# Side-chain swaps in a minibinder for arsenate reductase ArsC

The target is arsenate reductase ArsC.

Target sequence: MPRLLFVCVENANRSQMAEGFARFHGGYQVEAISAGSRPVGRISPRAIEAMAELGIDISTQACRSLDEVSGEFDAVVTMGCGDACPGIRARVREDWPVKDTAGRSDAFYLDVRNDIRRRVQTLLANLRSHR

Starting binder sequence: SRILRQALRGAKIAKAYGLFTRRKQRTFVENVLENAPLTGEEAEQFRQILAKYSGAETKAEFSGFWDDMYNLLKRILGLN

Modelled complex:
Amino acid sequence: MPRLLFVCVENANRSQMAEGFARFHGGYQVEAISAGSRPVGRISPRAIEAMAELGIDISTQACRSLDEVSGEFDAVVTMGCGDACPGIRARVREDWPVKDTAGRSDAFYLDVRNDIRRRVQTLLANLRSHR
Amino acid sequence: SRILRQALRGAKIAKAYGLFTRRKQRTFVENVLENAPLTGEEAEQFRQILAKYSGAETKAEFSGFWDDMYNLLKRILGLN
């Protein structure tokens, strides 16, 4: 069962939505968590709303510091946080050029959400085919 | 089903956060129909609720849509 780690700066928007999509599309075939390089300690209400529009509940997902993350991963994905996890062992490492949503319009936010969904689906498909 | 349990919690959140536009209602239903393992009869029930609220303009009407979604999802999942 692949272990997946999604990382952004605050662990409030991008990485939380990525974790949500990974759980939704991957189901019991994956273990997905997320973390922040400088976490703010809660999931953004904006992310919770955007995911609920799709019938996906992320409201109970944990908000974590990278310092709390342990073990090895099959994939680690960074989103706008540079090389935030050099000490974390992973078979696959990806950096997604997903823009920060702070201060952006609702249309922009939903475009980012949809982009993350597509990237998660591609990641899951690639992990399945490289087994 | 995992997908339907997510949708159940999503409907509750949508009501609580005041997701009160027709676009958001349509987006929710479309994603459920696309991803959830539904019978044809179950899928039709989702479409009927969407149609029932096609003219919604008030907070009470939008709130009623989410109540009906929640109740339908509970019935499909066999929950009380």

All structures and binding effects here are computed estimates, which only experiments could confirm.

## Round 1

What is your verdict on swapping the binder's glutamine 6 to isoleucine: tighter, looser, or the same binding?

Prediction: Much looser than the starting design, which is the reference until a variant beats it. Gln6, on the binder's first helix, rests against target Asp57 and hydrogen-bonds to its backbone. Isoleucine's side chain cannot make that bond, which may be why no reliable bound arrangement emerges.

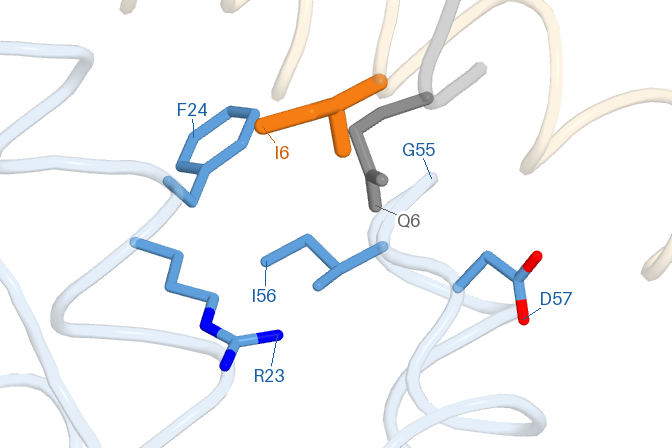
Glutamine 6 (gray, old) to isoleucine (orange, new), with target residues in blue, including Phe24, Ile56 and Asp57. The close-ups each come from a single predicted structure, whose polar contacts are dashed; some don't hold up in repeat predictions, and the text doesn't count them.

## Round 2

With arginine 2 changed to serine, is binding tightened or loosened?

Prediction: Greatly loosened, by the look of it. Binder Arg2 hydrogen-bonds to the backbone of target Arg23 and Phe24 and lies against Gly27 and Tyr28. With serine, which is probably too small to cover this patch, the binder's placement becomes uncertain.

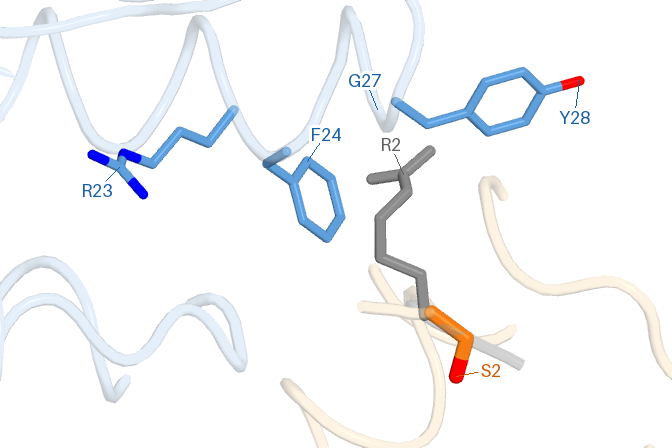
Arginine 2 to serine, beside target Arg23, Phe24, Gly27 and Tyr28.

## Round 3

Do glutamine 6 to leucine and alanine 14 to threonine together reduce the binder's affinity?

Prediction: Yes, sharply. In the reference, Gln6 bonds to the backbone of target Asp57, while Ala14 only grazes target Ala52. The variant cannot be placed reliably. Losing glutamine's amide is a plausible cause, though the two swaps cannot be separated.

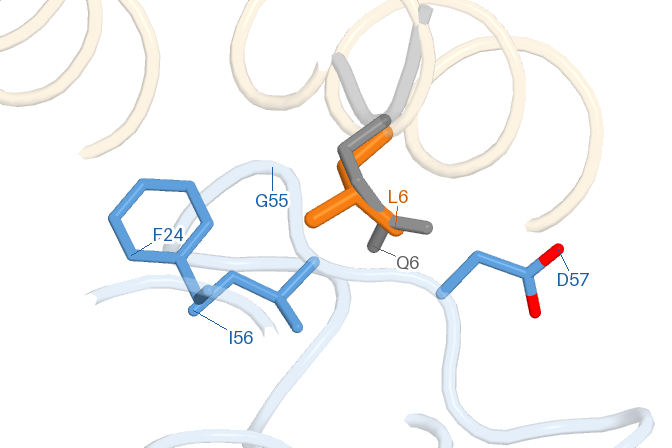
Glutamine 6 to leucine, overlaid on the earlier design's pose, near target Phe24, Ile56 and Asp57.

## Round 4

What verdict would you give glutamine 6 to methionine?

Prediction: Unfavourable; binding drops steeply. Methionine resembles glutamine in length and flexibility but lacks the amide that bonds to target Asp57. No convincing complex results, suggesting that reach alone is insufficient here.

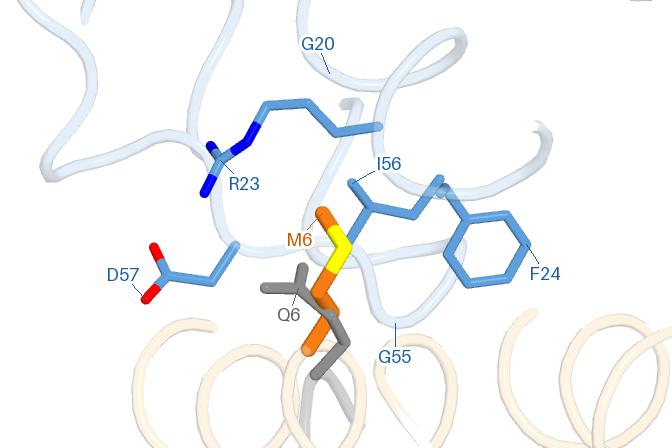
Glutamine 6 to methionine, with target Arg23, Phe24, Ile56 and Asp57.

## Round 5

Is binding preserved, improved, or reduced following the swap of arginine 2 to glutamine?

Prediction: Greatly reduced. Gln2 loses arginine's hydrogen bonds and merely brushes target Arg23, Gly27 and Tyr28. Binder Leu19 gains contact with target Ala52, and binder Lys24 forms a salt bridge to target Glu53, but these apparently cannot offset the poorly covered patch.

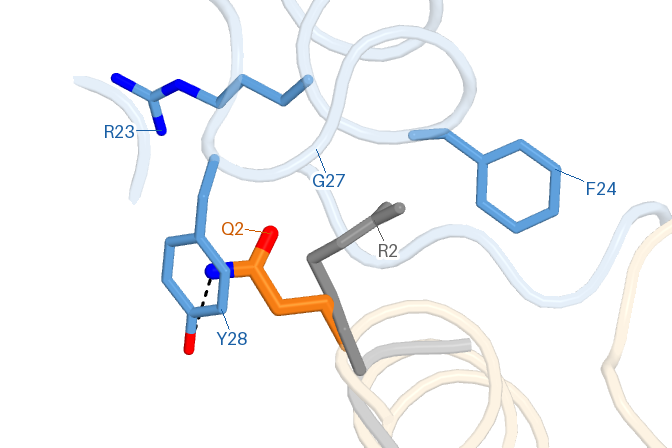
Arginine 2 to glutamine, near target Arg23, Phe24, Gly27 and Tyr28.

## Round 6

Does methionine 69 to isoleucine raise, lower, or preserve binding?

Prediction: It raises it, and Ile69 joins the reference. This position is on the binder's fourth helix, where neither residue keeps contact with the target. Elsewhere, binder Thr27 stops packing against target Glu53. The contacts do not explain the gain.

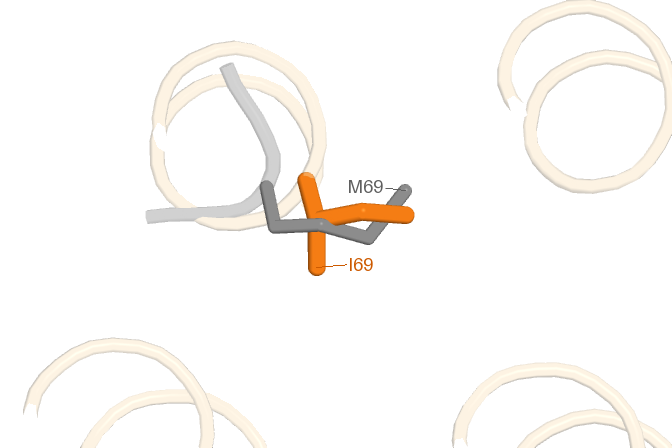
Methionine 69 to isoleucine, with no target residue near enough to draw.

## Round 7

What is your verdict on arginine 2 to proline: tighter, looser, or the same binding?

Prediction: Much looser. Pro2 still meets target Tyr28, but gives up the contact with Gly27 and the bonds to the target's Arg23 and Phe24. Its compact ring probably spans too little of this surface.

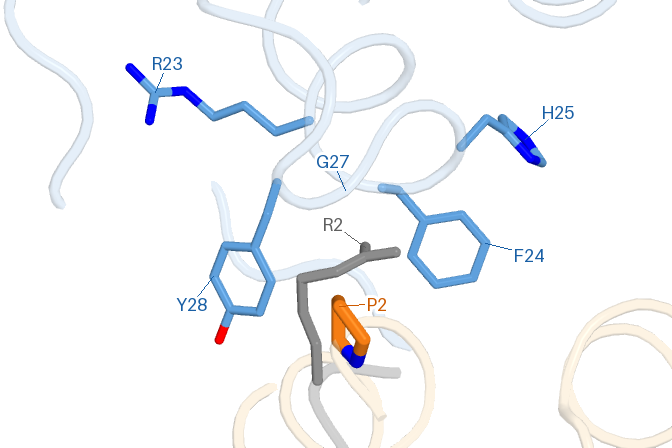
Arginine 2 to proline, with target Arg23, Phe24, His25, Gly27 and Tyr28.

## Round 8

With glutamine 6 changed to arginine, is binding tightened or loosened?

Prediction: Severely loosened, it appears. In the reference, Gln6 touches target Phe24 and Asp57 and bonds to the latter's backbone. Arginine leaves the docking uncertain. Since it too can donate hydrogen bonds, the site seems to need glutamine's particular shape or neutrality as well.

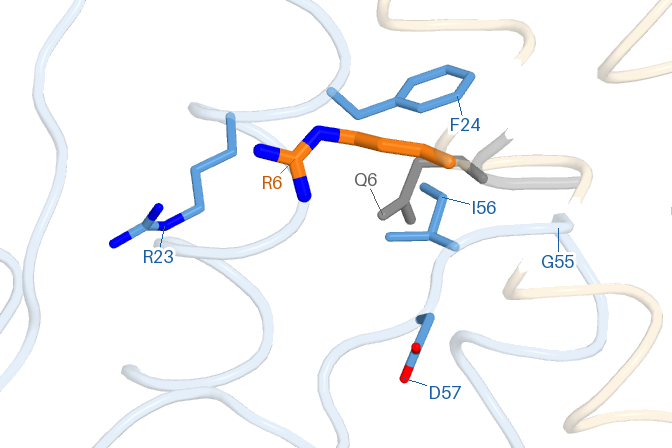
Glutamine 6 to arginine, beside target Phe24, Gly55, Ile56 and Asp57.

## Round 9

Does lysine 24 to phenylalanine reduce the binder's affinity?

Prediction: Yes, by a wide margin. Lys24, on the binder's second helix, lies against target Glu53. With phenylalanine, no dependable binding position is found. A rigid, nonpolar ring likely suits this acidic neighbour less than a flexible, positive chain does.

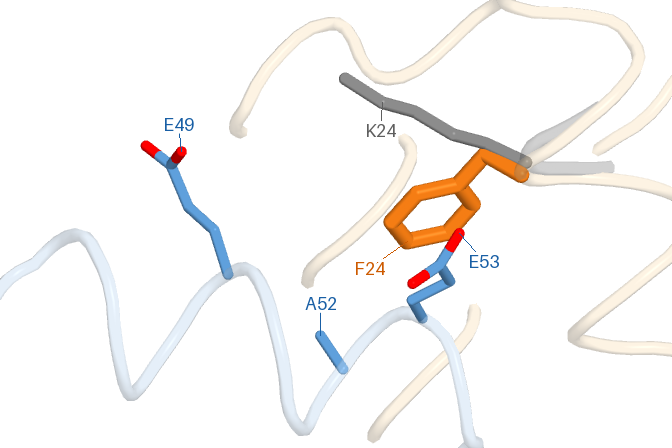
Lysine 24 to phenylalanine, near target Glu49, Ala52 and Glu53.

## Round 10

What verdict would you give arginine 2 to methionine combined with arginine 23 to glutamine?

Prediction: Unfavourable; binding goes down. Met2 stays against target Gly27 and Tyr28 but loses the hydrogen bonds. On the binder's second helix, Gln23 loses arginine's salt bridge to target Glu53, although binder Lys24 forms one. Binder Gln6 also stops packing against target Asp57. Either swap could account for the decline.

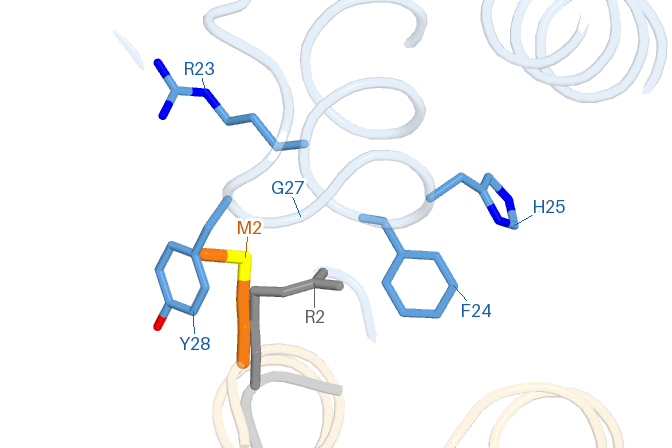
Arginine 2 to methionine, with target Arg23, Phe24, Gly27 and Tyr28.

## Round 11

Is binding preserved, improved, or reduced following the swap of glycine 10 to alanine?

Prediction: Improved, and Ala10 is carried forward. Gly10, on the binder's first helix, hardly reaches target Ala52, Gly55 and Asp57. Alanine settles against target Ala52, Gly55 and Ile56, though binder Gln6 loses its packing with Asp57. The added methyl group probably fills a small gap and may also steady the helix.

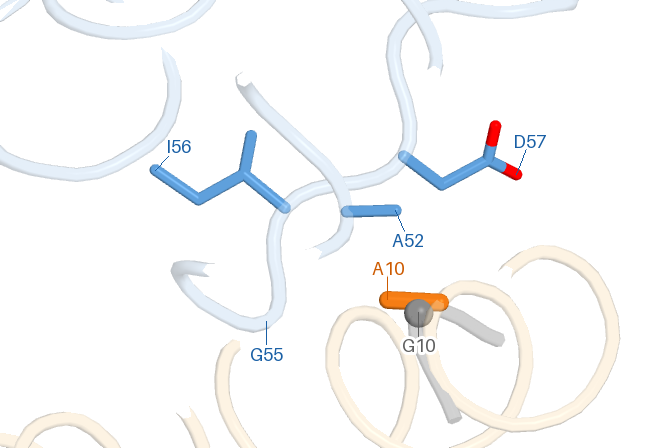
Glycine 10 to alanine, among target Ala52, Gly55, Ile56 and Asp57.

## Round 12

Does arginine 9 to tyrosine raise, lower, or preserve binding?

Prediction: It lowers it. From the binder's first helix, Arg9 both leans on target Asp57 and forms a salt bridge with it. Tyrosine keeps the contact but has no charge, so the lost pairing is the likely cost.

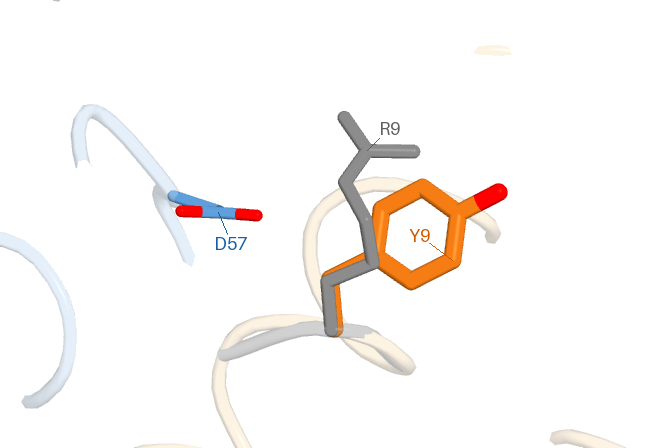
Arginine 9 to tyrosine, beside target Asp57.

## Round 13

What is your verdict on arginine 2 to tyrosine: tighter, looser, or the same binding?

Prediction: About the same, so the reference keeps Arg2. Tyrosine trades arginine's hydrogen bonds and loop contacts for packing against target Arg23, while binder Gln6 regains its packing with target Asp57. Those bonds thus appear dispensable when a large side chain finds another way to sit on the patch.

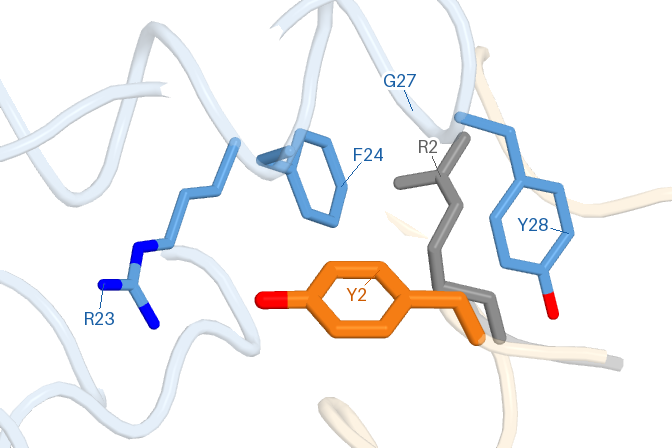
Arginine 2 to tyrosine, near target Arg23, Phe24, Gly27 and Tyr28.

## Round 14

With glutamine 6 changed to isoleucine and tyrosine 17 to lysine, is binding tightened or loosened?

Prediction: Greatly loosened, by the look of it. In the reference, Gln6 touches target Ile56 and bonds to Asp57's backbone, while Tyr17 covers target Pro45, Ile48 and Glu49. The variant gives no trustworthy complex. Ile6 was damaging alone in round 1, so little can be inferred about Lys17.

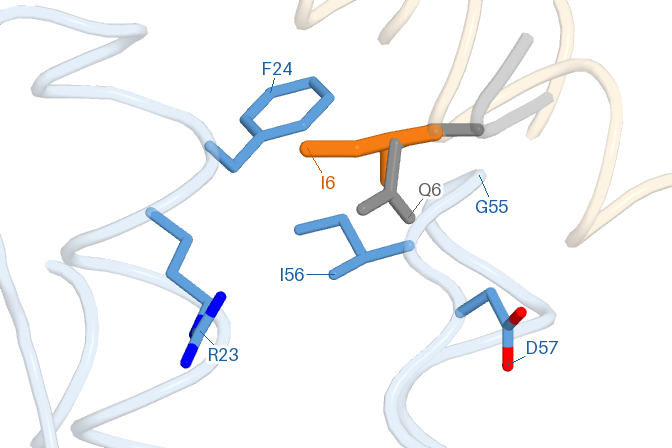
Glutamine 6 to isoleucine, with target Phe24, Gly55, Ile56 and Asp57.

## Round 15

Does arginine 23 to leucine reduce the binder's affinity?

Prediction: Yes, it reduces it. Binder Arg23 pairs with target Glu53, whereas uncharged leucine makes no lasting target contact. Binder Lys24 again picks up a salt bridge to Glu53, but seems an incomplete substitute.

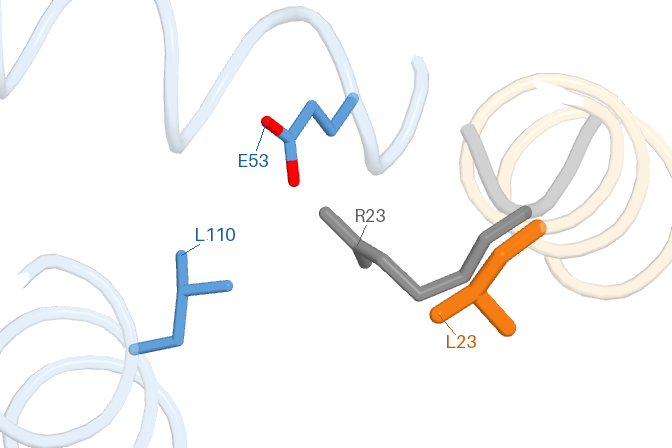
Arginine 23 to leucine, near target Glu53 and Leu110.

## Round 16

What verdict would you give tyrosine 17 to arginine together with tyrosine 53 to histidine?

Prediction: Favourable; binding goes up, and both swaps enter the reference. Arg17, on the first helix, loses tyrosine's contact with target Pro45, keeps Ile48 and Glu49, and adds a salt bridge to Glu49. Binder Leu19 also gains contact with target Ala52. Binder position 53, on the third helix, has no persistent target contact before or after. The new charge pair is a plausible explanation, but neither swap is tested alone.

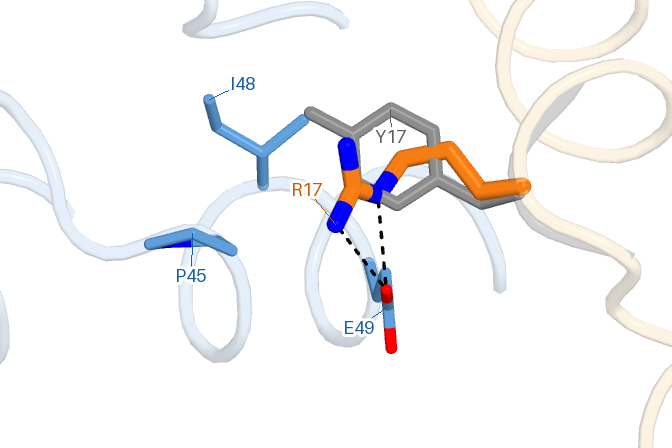
Tyrosine 17 to arginine, beside target Pro45, Ile48 and Glu49.

## Round 17

Is binding preserved, improved, or reduced following the swap of alanine 10 to lysine?

Prediction: Drastically reduced. Binder Ala10 nestles against target Ala52, Gly55 and Ile56, and with lysine the binder has no well-defined placement. A space that suits a methyl group probably cannot hold a long, charged chain.

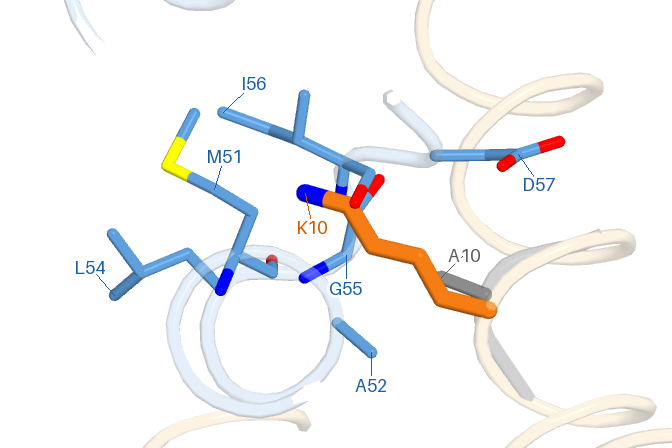
Alanine 10 to lysine, overlaid on the earlier design's pose, among target Met51, Ala52, Gly55 and Ile56.

## Round 18

Do arginine 23 to tyrosine and threonine 27 to asparagine together raise, lower, or preserve binding?

Prediction: They lower it. Tyr23 only skims target Glu53, losing the salt bridge. On the same binder helix, Thr27 scarcely meets target Glu53 and Leu54, whereas Asn27 touches and hydrogen-bonds to Glu53. Binder Gln6 also gains contact with target Ile56. The lost charge pair may outweigh these additions, though Asn27's own effect is unknown.

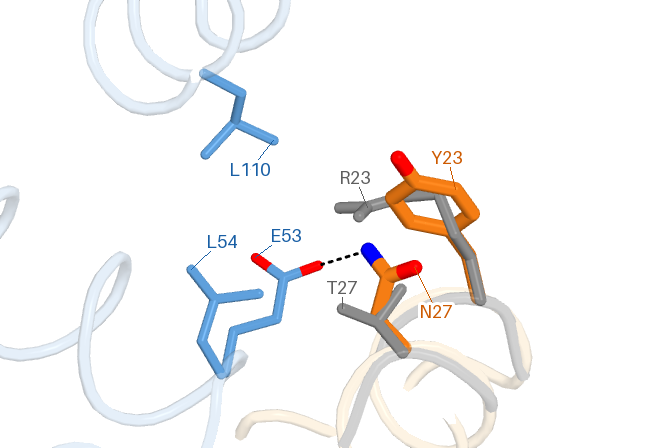
Threonine 27 to asparagine and arginine 23 to tyrosine, with target Glu53, Leu54 and Leu110.

## Round 19

What is your verdict on lysine 24 to arginine: tighter, looser, or the same binding?

Prediction: About the same, so Lys24 stays. Arg24 keeps the contact with target Glu53 and adds a salt bridge. Binder Thr27 gains packing against Glu53, while binder Leu19 loses it against target Ala52. With binder Arg23 already paired to Glu53, another bridge may add little.

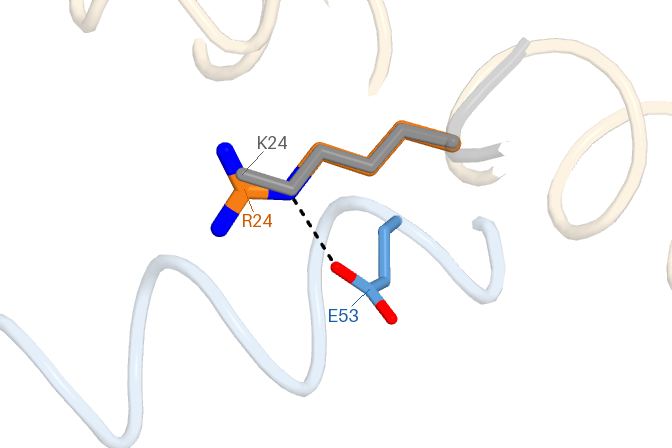
Lysine 24 to arginine, beside target Glu53.

## What this target wants from a binder

The best design is the reference from round 16, carrying glycine 10 to alanine, tyrosine 17 to arginine, tyrosine 53 to histidine and methionine 69 to isoleucine. It is predicted to bind far better than the start, with a confidently modelled interface.

Final binder sequence: SRILRQALRAAKIAKARGLFTRRKQRTFVENVLENAPLTGEEAEQFRQILAKHSGAETKAEFSGFWDDIYNLLKRILGLN

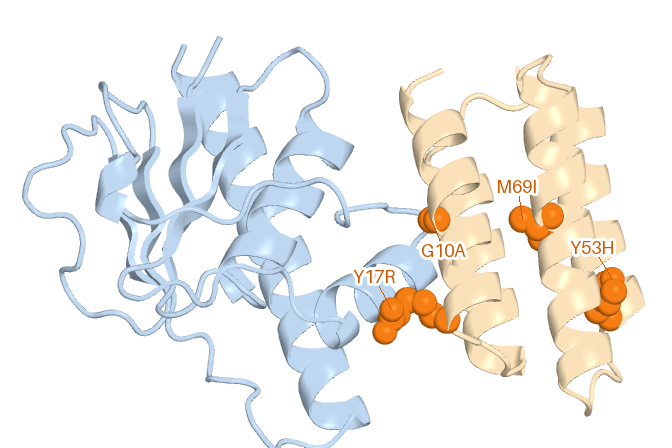
The whole final complex, with the target pale blue, the binder pale orange and side chains that differ from the start as orange spheres.

The binder's first two helices carry most of the interface, and the predictions favour positive side chains facing the target's acidic ones: Arg9 at Asp57, Arg23 at Glu53, and lysine or arginine at binder position 24. Arg17 at target Glu49 fits this pattern, though it is favoured only as tested, alongside His53.

Against the target's loop from Gly55 to Asp57, the predictions favour glutamine at binder position 6 and a small alanine at 10. Position 2 does best with a large arginine or tyrosine, and Ile69 helps for reasons the contacts do not reveal. Other modelled contacts remain untested, including backbone bonds from binder Ala7 and Phe28 to target Gly55 and Glu53, and bonds from binder Asn31 to target Leu54 and Arg117.

In the binder, the predictions argue against replacing Gln6, removing the charge at 9 or 23, and placing serine, proline or glutamine at 2, lysine at 10, or phenylalanine at 24.